# Changing an antibody Fv against a MerR family regulator

The target was a MerR family transcriptional regulator from Dermacoccaceae, possibly just one domain of it. The site covered short strands and their adjoining loops, bordered by the N-terminal segment and a helix.

Target sequence: MSGIQHRTIADVVPVFGVSTKTIRNYIKQGIIPQPPVVTYGLRDVSVFPDDYIEESKRRLRERRNGTDGDG

Starting Fv: VH: EVQLQQSGPELVKPGASVKISCKASGYTFTDYFINWVKQSHGKNLEWIGLIKASNGKSRYNQKFKGKATLTVDKSSRTAYMELLSLTSEDSAVYYCARSKVKPNNLDVWGAGTTVTVSS VL: DIQMTQTTSSLSASLGDRVTISCRASQDIYKYLHWYQQKPDGTVNLLIFYASNLQSGVPSRFSGSGSGTDYSLTISNLEQEDIATYFCQQVLSFPWTFGGGTKLEIK

The predicted pose of the binder on its target:
């Protein structure tokens, strides 16, 4: 199932295995990138494309594998 | 058959205004947005803006604020674009095209309306 | 504003050829990209949406690919009816912007 480019934050909870609050915190802290904001009609919506998800998973794996220096 | 029928060509003088129309048929007009796109002869397409057919609310490319005004008439299933204070730079073919919220592609286009601004 | 660049403005090819038309974005657009065909008479058709999804009714010889900033439209087995100008469009953020177009001619 490729090309699911319209995921909202709720849709990625099972993908990341954490709550929407935790996902927002990861974004705020720069742990995962800022998601793109797409204008759908008259509304602006954060979306989580496959490319974003792949990069975010990579960053989360690296964070988990390393207790890199708290510098 | 889904169609967007645009009004005919316009020959206008600098400083005037023009209002071109886009009449929808073959689908539920109020379920869609109408987008407007400018094509200068031999140049890139420029997105002007869109209008929600159900309520007349619109979003504009900043470049066209003050130049273009988008409206709809639900009863006639027609969208309009008015271009103000015309100059030779406004000479172009103007397309209307419909979109939904998702996907936001322009899946049906009108045939275009040529606007020629000449002194 | 996101700039879309089609560096090849004009392309000549023979019937039956495979041609590839390129489009580059000034920033990552996460596959929020559509391809349109404009026939010589001005008729505009949607071909591909979200980088790689074929629009209903479009022949399977058309395909799209790419990610990040680099995207391509491929036409396999070129046919006479494919004489047209091809435009990419980013739909990540307003204002939506188009590439400059690639005019395809048949030898």
């Amino acid at each position: 199932m490729s090309g699911i480019q319209h995921r909202t934050i709720a849709d990625v909870v099972p993908v990341f295995g954490v709550s929407t609050k935790t996902i927002r915190n990861y974004i705020k802290q720069g742990i995962i990138p800022q998601p793109p904001v797409v204008t759908y009609g008259l509304r602006d919506v954060s979306v989580f494309p496959d490319d974003y998800i792949e990069e975010s998973k990579r960053r989360l794996r690296e964070r988990r594998n390393g207790t890199d220096g708290d510098g | 058959e889904v169609q967007l029928q645009q009004s005919g060509p316009e020959l206008v003088k600098p400083g005037a205004s023009v209002k071109i129309s886009c009449k929808a048929s073959g689908y539920t007009f109020t379920d869609y947005f109408i987008n407007w796109v400018k094509q200068s002869h031999g140049k890139n397409l420029e997105w002007i803006g869109l209008i929600k057919a159900s309520n007349g609310k619109s979003r504009y490319n900043q470049k066209f604020k003050g130049k273009a005004t988008l409206t709809v008439d639900k009863s006639s299933r027609t969208a309009y674009m008015e271009l103000l204070s015309l100059t030779s730079e406004d000479s172009a073919v103007y397309y209307c095209a419909r979109s939904k919220v998702k996907p936001n592609n322009l899946d049906v286009w009108g045939a275009g309306t040529t606007v020629t601004v000449s002194s | 504003d996101i700039q879309m660049t089609q560096t090849t403005s004009s392309l000549s090819a023979s019937l039956g050829d495979r041609v590839t038309i390129s489009c580059r974005a000034s920033q990552d657009i996460y596959k929020y990209l559509h391809w349109y065909q404009q026939k010589p008479d001005g008729t505009v058709n949607l071909l591909i949406f979200y980088a790689s999804n074929l629009q209903s009714g479009v022949p399977s010889r058309f395909s799209g690919s790419g990610s990040g900033t680099d995207y391509s439209l491929t036409i396999s087995n070129l046919e006479q009816e494919d004489i047209a100008t091809y435009f990419c469009q980013q739909v990540l953020s307003f204002p939506w912007t188009f590439g400059g177009g690639t005019k395809l001619e048949i030898k």

Numbering ran sequentially along each chain, without an antibody numbering scheme. Binder residues are marked heavy or light. All structures and outcomes here were computed predictions, not laboratory measurements.

At the start, heavy F33, K52, K57 and R59 gathered around target L42, and heavy R59 formed a salt bridge with target D44. Heavy V101 and K102 lay against target Y40. Light Y30, Y32, Y50 and F94 covered target H6 and much of the stretch from P36 to P49.

## Mutant 1: heavy S99G and light F94R

It would seem that heavy S99G with light F94R left predicted affinity higher than at the start. In CDR-L3, light F94 had simply rested on target T39. The arginine kept that contact, hydrogen-bonded to target T39 and the G41 backbone, and took over the D44 salt bridge from heavy R59. Heavy N104 also gained a bond to the target T39 backbone.

Heavy 99 made no lasting contact as either residue. Arginine's charge and hydrogen-bond donors were the likelier explanation, though the changes were not separated. This mutant became the running best.

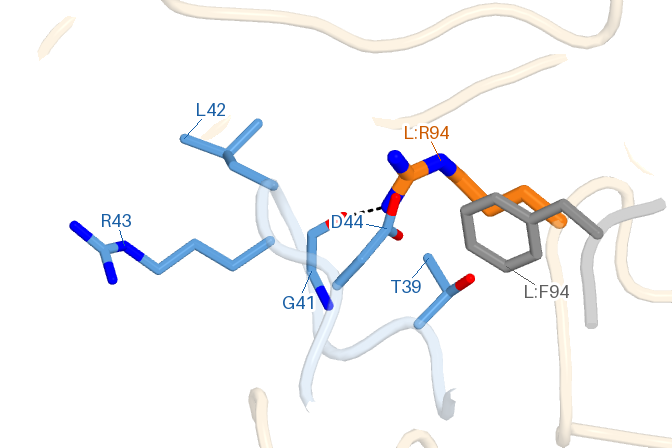
Light F94R is shown with target T39, G41, L42, R43 and D44, with the old side chain gray, the new one orange and the target blue. Dashes in these pictures mark polar contacts in a single prediction; a bond that most other predictions lack is treated as absent in the text.

## Mutant 2: light L92F

With light L92F in this binder, predicted binding stayed about where it was. In CDR-L3, the leucine had touched target V38 and shared a backbone hydrogen bond with T39. Phenylalanine preserved both and extended to target P36 and V37. The added nonpolar contact brought no clear benefit, and the change was not kept.

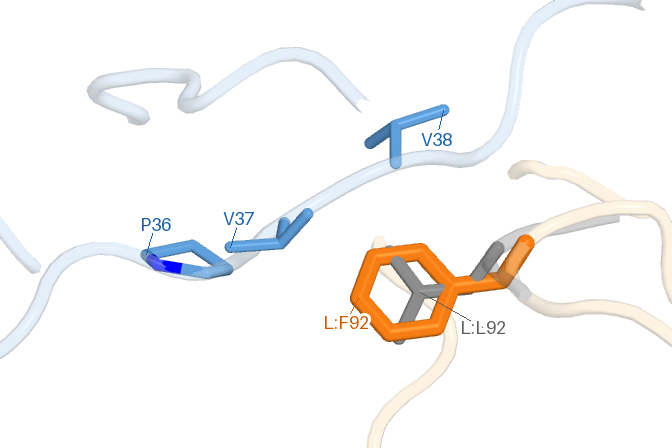
Light L92F is shown beside target P36, V37 and V38.

## Mutant 3: light Y32H and N53L

The effect of light Y32H and N53L on predicted binding, judged against the running best, was a large reduction. Light Y32, in CDR-L1, had lain against target H6 and V38 and hydrogen-bonded to H6 and Y40. Light N53, in CDR-L2, had bonded to the target G3 backbone.

The mutant could not be placed reliably, so its contacts were unknown. Histidine is smaller and more polar than tyrosine, and leucine's side chain cannot hydrogen-bond, so either change could have contributed. Both were dropped.

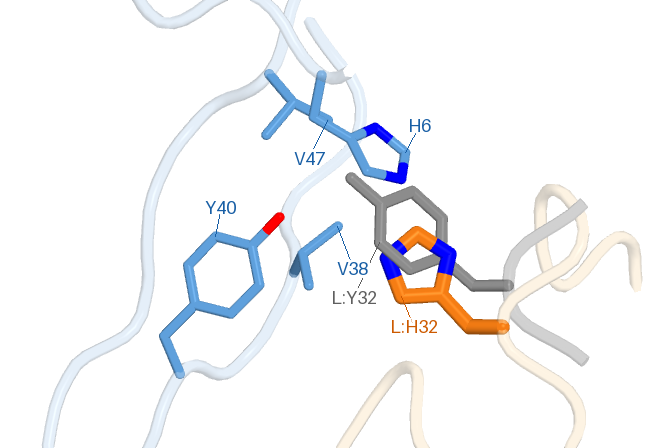
Light Y32H is shown with target H6, V38, Y40 and V47.

## Mutant 4: heavy F33L, K100Y and P103D

When heavy F33L, K100Y and P103D were introduced into the running best, predicted binding declined. In CDR-H1, heavy F33 had contacted target G41 and L42, whereas leucine reached only G41. In CDR-H3, heavy 100 stayed out of steady contact, the new D103 only grazed the target, and V101 lost its hold on target Y40. The interface had thinned, but no single change could be blamed. The set was discarded.

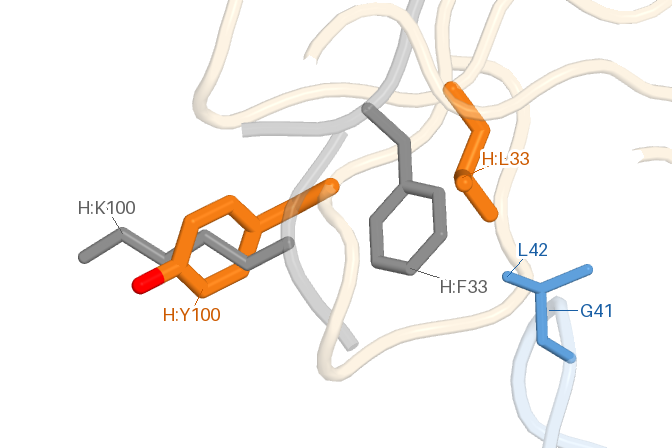
Heavy F33L and K100Y are shown with target G41 and L42.

## Mutant 5: heavy S58I, heavy K102F and light N53Y

Heavy S58I, heavy K102F and light N53Y were together unfavorable for predicted binding. Heavy F102 spread from the lysine's partner, target Y40, onto I4, H6 and V38. Light Y53 exchanged a bond to the target G3 backbone for contact with I4, and heavy 58 lost its faint touch on target L42.

The binder shifted, and light Y32 lost its bond to target Y40. The new aromatic contacts may have come at the expense of the existing fit. None of the changes was kept.

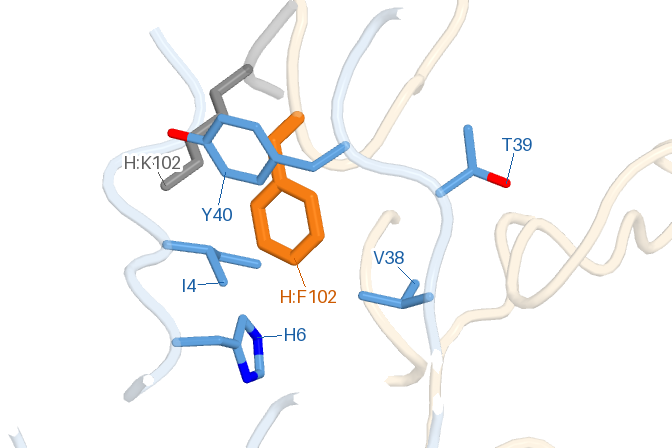
Heavy K102F is shown among target I4, H6, V38, T39 and Y40.

## Mutant 6: light R94Y

It would seem that light R94Y left predicted affinity lower. Tyrosine still touched target T39 and bonded to the G41 backbone, but lacked arginine's backbone bond with T39 and salt bridge with D44. Heavy R59 picked up target D44 while letting go of L42.

This isolated change suggested that arginine suited the acidic neighborhood better than a neutral ring, perhaps partly by leaving heavy R59 free for target L42. Light R94 stayed.

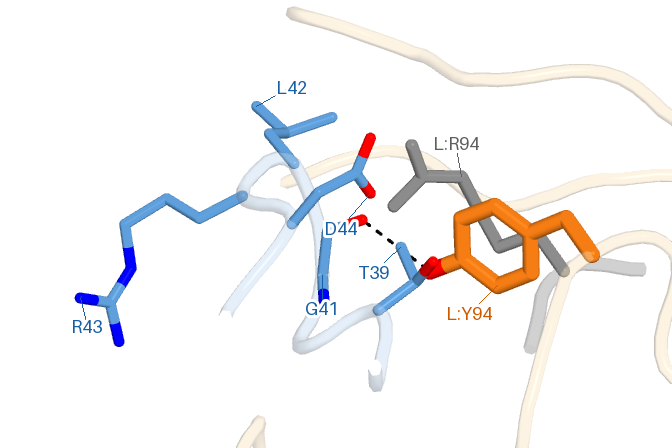
Light R94Y is shown with target T39, G41, L42, R43 and D44.

## Mutant 7: heavy L50S and light Y30W

With heavy L50S and light Y30W, predicted binding went down. In CDR-H2, the small serine gave up leucine's contact with target G41, and heavy K52 came away from target L42. In CDR-L1, tryptophan retained target P36 and P49 and added Y52, but the backbone bond to H6 disappeared. The larger ring apparently did not offset these losses, and the pair was set aside.

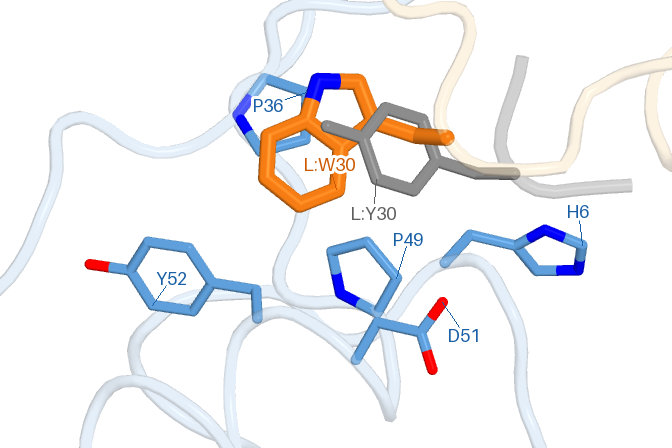
Light Y30W is shown with target H6, P36, P49, D51 and Y52.

## Mutant 8: heavy F33A, V101Y and K102M

Judged against the running best, heavy F33A, V101Y and K102M brought a large reduction in predicted binding. Heavy F33 had covered target G41 and L42, while heavy V101 and K102 had leaned on target Y40. No dependable arrangement emerged for the mutant. Alanine may have left a gap, or tyrosine may have crowded target Y40, but these possibilities could not be separated. The running best stood.

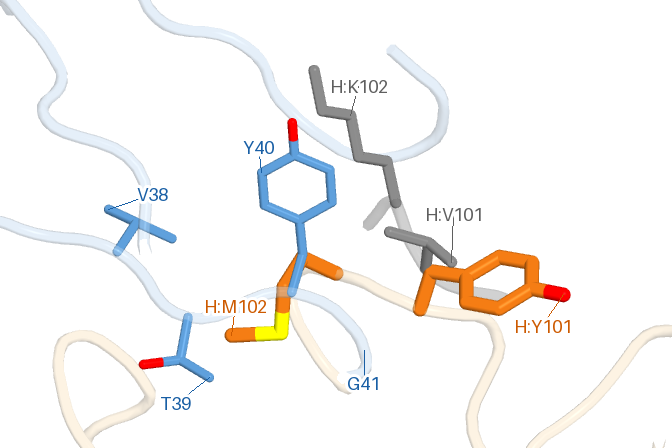
Heavy K102M and V101Y are shown with target V38, T39, Y40 and G41.

## Mutant 9: light Y32K and R94K

When light Y32K and R94K were introduced, predicted binding declined sharply. The model gave no trustworthy complex to inspect. Lysine at light 32 removed the ring that had met target H6 and V38. At light 94 it preserved the charge but removed the guanidinium group, which can bond in several directions around target G41 and D44. Either loss could have mattered, and neither change was retained.

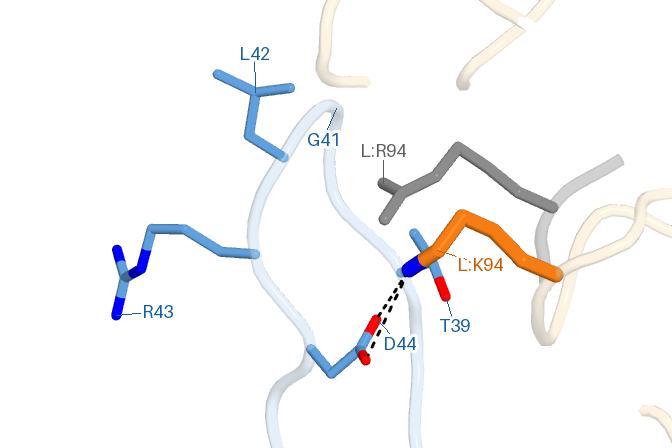
Light R94K is shown with target T39, G41, L42, R43 and D44.

## Mutant 10: heavy V101E and light K31I

Heavy V101E with light K31I was roughly neutral for predicted binding. Glutamate maintained valine's contact with target Y40 and added a salt bridge to R43. In CDR-L1, isoleucine only brushed target I4, where lysine had rested. A gain and a loss may have cancelled, or both may have been unimportant. The pair was not carried forward.

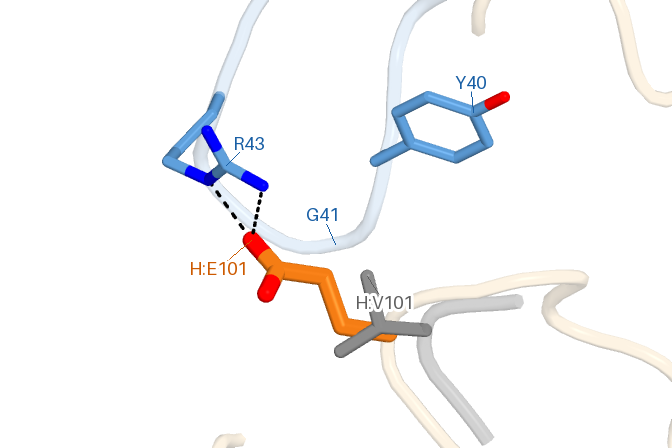
Heavy V101E is shown beside target Y40, G41 and R43.

## Mutant 11: heavy K102M and N104W

It would seem that heavy K102M and N104W left predicted affinity about where it was. Methionine retained target Y40, reached H6 and V38, and bonded to S2 through its backbone. Tryptophan kept asparagine's bond to the target T39 backbone while exchanging contact with Y40 for T39 and G41.

The binder moved, costing light Y32 its bond to target Y40 and light L92 its contact with target V38. The bulkier CDR-H3 seemed merely to redistribute the interface and was not adopted.

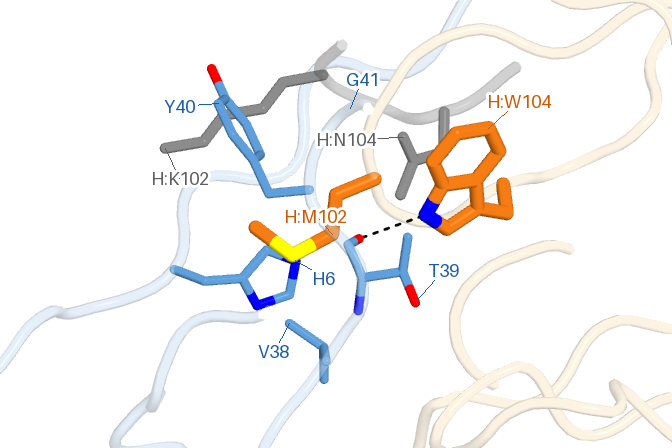
Heavy N104W and K102M are shown with target H6, V38, T39, Y40 and G41.

## Mutant 12: light Y32F and F49W

With light Y32F and F49W, predicted binding went down. Lacking the hydroxyl, light F32 made no hydrogen bonds to target H6 or Y40, though it still touched H6 and V38 and added V47. In the framework, light 49 contacted target M1 with either ring. The bonds may have been missed in this arrangement, or tryptophan may have fitted poorly. The pair was dropped.

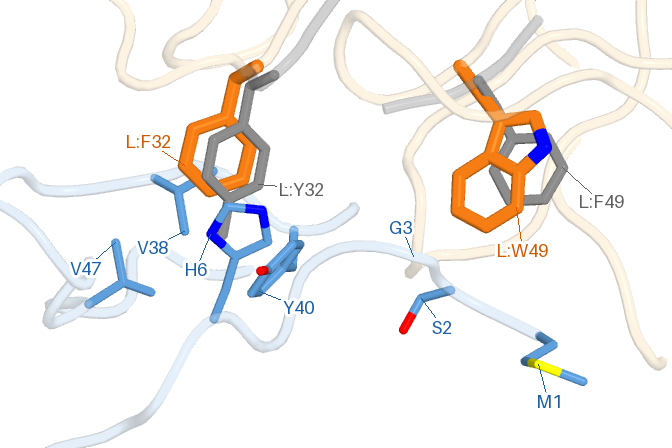
Light Y32F and F49W are shown with target M1, S2, G3, H6, V38, Y40 and V47.

## Mutant 13: heavy P103D, light Y32F and light L92F

The effect of heavy P103D with light Y32F and L92F on predicted binding was an improvement. The binder settled into a different position. Light F32 gave up tyrosine's hydrogen bonds and nestled among target H6, P36, V47 and P49. Light F92 moved from target V38 onto P35 and P36, its backbone bond switching from T39 to V37. Heavy D103 bonded to target S2, where proline had made no steady contact, and light Y30 moved to target D51 and Y52.

Each change had already appeared in a neutral or unfavorable mutant. Together they apparently supported a fit in which both phenylalanines met a proline-rich, nonpolar surface. This became the running best.

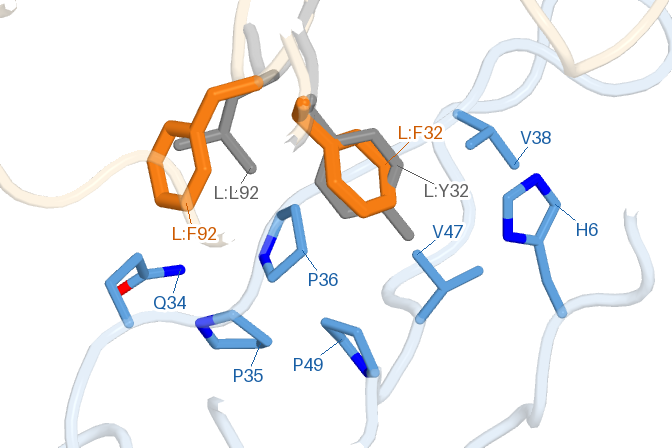
Light Y32F and L92F are shown with target H6, Q34, P35, P36, V38, V47 and P49, with the parent binder superimposed on the mutant's pose.

## Mutant 14: heavy K100Q, heavy D103P and light K31G

When heavy K100Q, heavy D103P and light K31G were introduced, predicted binding declined. Proline removed the bond to target S2, glycine removed light K31's salt bridge with target D51, and glutamine lost heavy K100's slight contact with target M1 and S2. The binder shifted, returning light Y30 to target P36 and P49. The lost polar contacts may have helped hold the newer position. The changes were not kept.

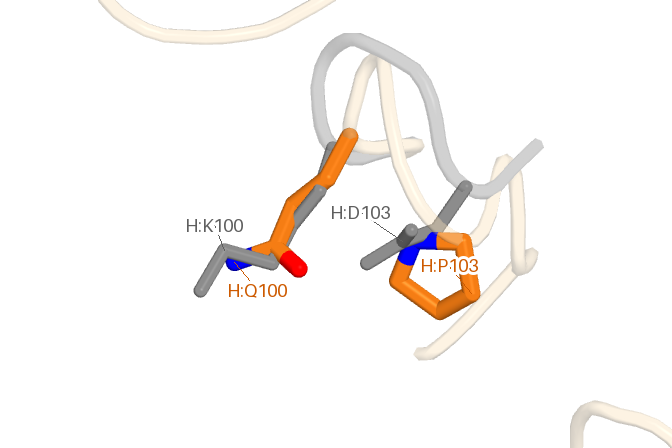
Heavy D103P and K100Q are shown with the parent binder superimposed on the mutant's pose and no target residue near enough to draw.

## Mutant 15: heavy R59L, light Y30S and light N53R

Heavy R59L, light Y30S and light N53R were strongly unfavorable for predicted binding. Heavy R59 had touched target L42 and bonded to its backbone, a bond leucine's side chain cannot make. Light Y30 had covered target D51 and Y52 with far more surface than serine offers, while light N53 had only skimmed target I4. Weakening opposite ends of the interface was a plausible cause, but the mutant's placement was too uncertain to check. It was discarded.

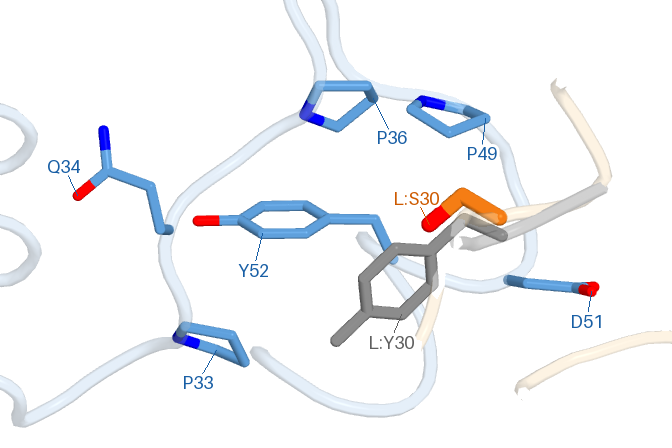
Light Y30S is shown with target P33, Q34, P36, P49, D51 and Y52, with the mutant superimposed on its parent's pose.

## Mutant 16: heavy F33P and D103S

With heavy F33P and D103S, predicted binding went down steeply. Proline lost phenylalanine's contacts with target T39 and L42, and serine lost the bond to S2. Backbone-directed bonds from heavy R59 to target L42 and from light F92 to target V37 also vanished, despite a new salt bridge between heavy K52 and target D44. Proline may have distorted CDR-H1, though its share of the effect was unknown. Neither change was kept.

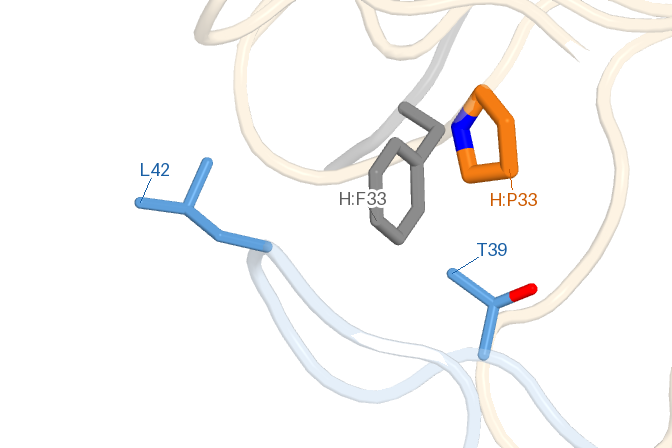
Heavy F33P is shown with target T39 and L42.

## Mutant 17: heavy F33L

Judged against the running best, heavy F33L alone improved predicted binding. Phenylalanine had pressed against target T39 and L42, whereas leucine only brushed T39 and G41, so the contacts did not explain the gain. A medium-sized side chain may have eased the fit. The decline in mutant 4 could therefore have reflected the accompanying changes or the earlier pose. Heavy L33 was kept.

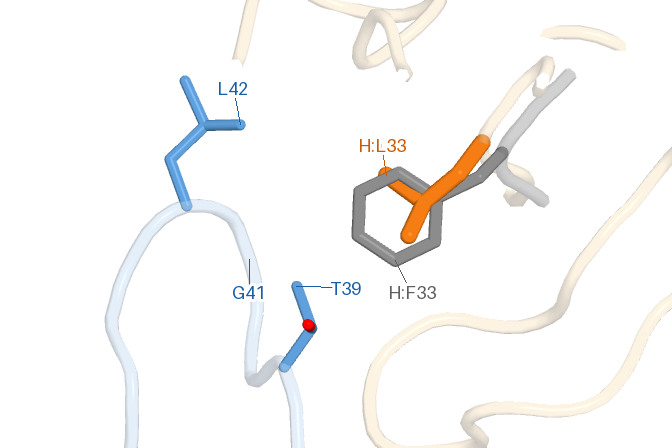
Heavy F33L is shown with target T39, G41 and L42.

## The resulting design

Mutant 17 was the overall best, carrying heavy F33L, S99G and P103D and light Y32F, L92F and F94R. Its predicted binding was far better than the starting design's, with moderate confidence in the modelled interface.

Final Fv: VH: EVQLQQSGPELVKPGASVKISCKASGYTFTDYLINWVKQSHGKNLEWIGLIKASNGKSRYNQKFKGKATLTVDKSSRTAYMELLSLTSEDSAVYYCARGKVKDNNLDVWGAGTTVTVSS VL: DIQMTQTTSSLSASLGDRVTISCRASQDIYKFLHWYQQKPDGTVNLLIFYASNLQSGVPSRFSGSGSGTDYSLTISNLEQEDIATYFCQQVFSRPWTFGGGTKLEIK

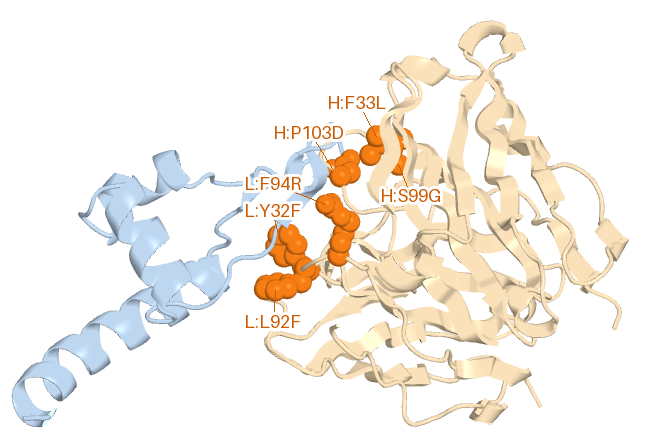
The final complex is shown with the target pale blue, the binder pale orange and side chains that differ from the start as orange spheres.

## What this target wants from a binder

The predictions favored arginine at light 94, the best-supported polar choice. In the final model it bonded to target T39 and shared D44 with heavy R59. Heavy K52, K57 and R59 lined the target G41–L42 loop, while heavy V101 and K102 met target Y40. Heavy K102, heavy N104 and light F92 hydrogen-bonded to the target backbone at V37 or T39.

On the nonpolar surface formed by target P35, P36, V47 and P49, the predictions favored phenylalanines at light 32 and 92, but only when introduced together with heavy D103, whose own contact did not persist in the final model. Light Y30 and K31 supplied a ring and a positive charge near target D51, and light F49 and Y50 covered the N-terminal segment. Heavy 33 did best with leucine in this background.

The predictions argued against tyrosine at light 94. Less directly, since the evidence came from combined changes, they disfavored histidine or lysine at light 32, alanine or proline at heavy 33, and removing heavy R59 along with light Y30. Extra bulk in CDR-H3 brought no predicted gain, and additional contacts alone were a poor guide to the outcome.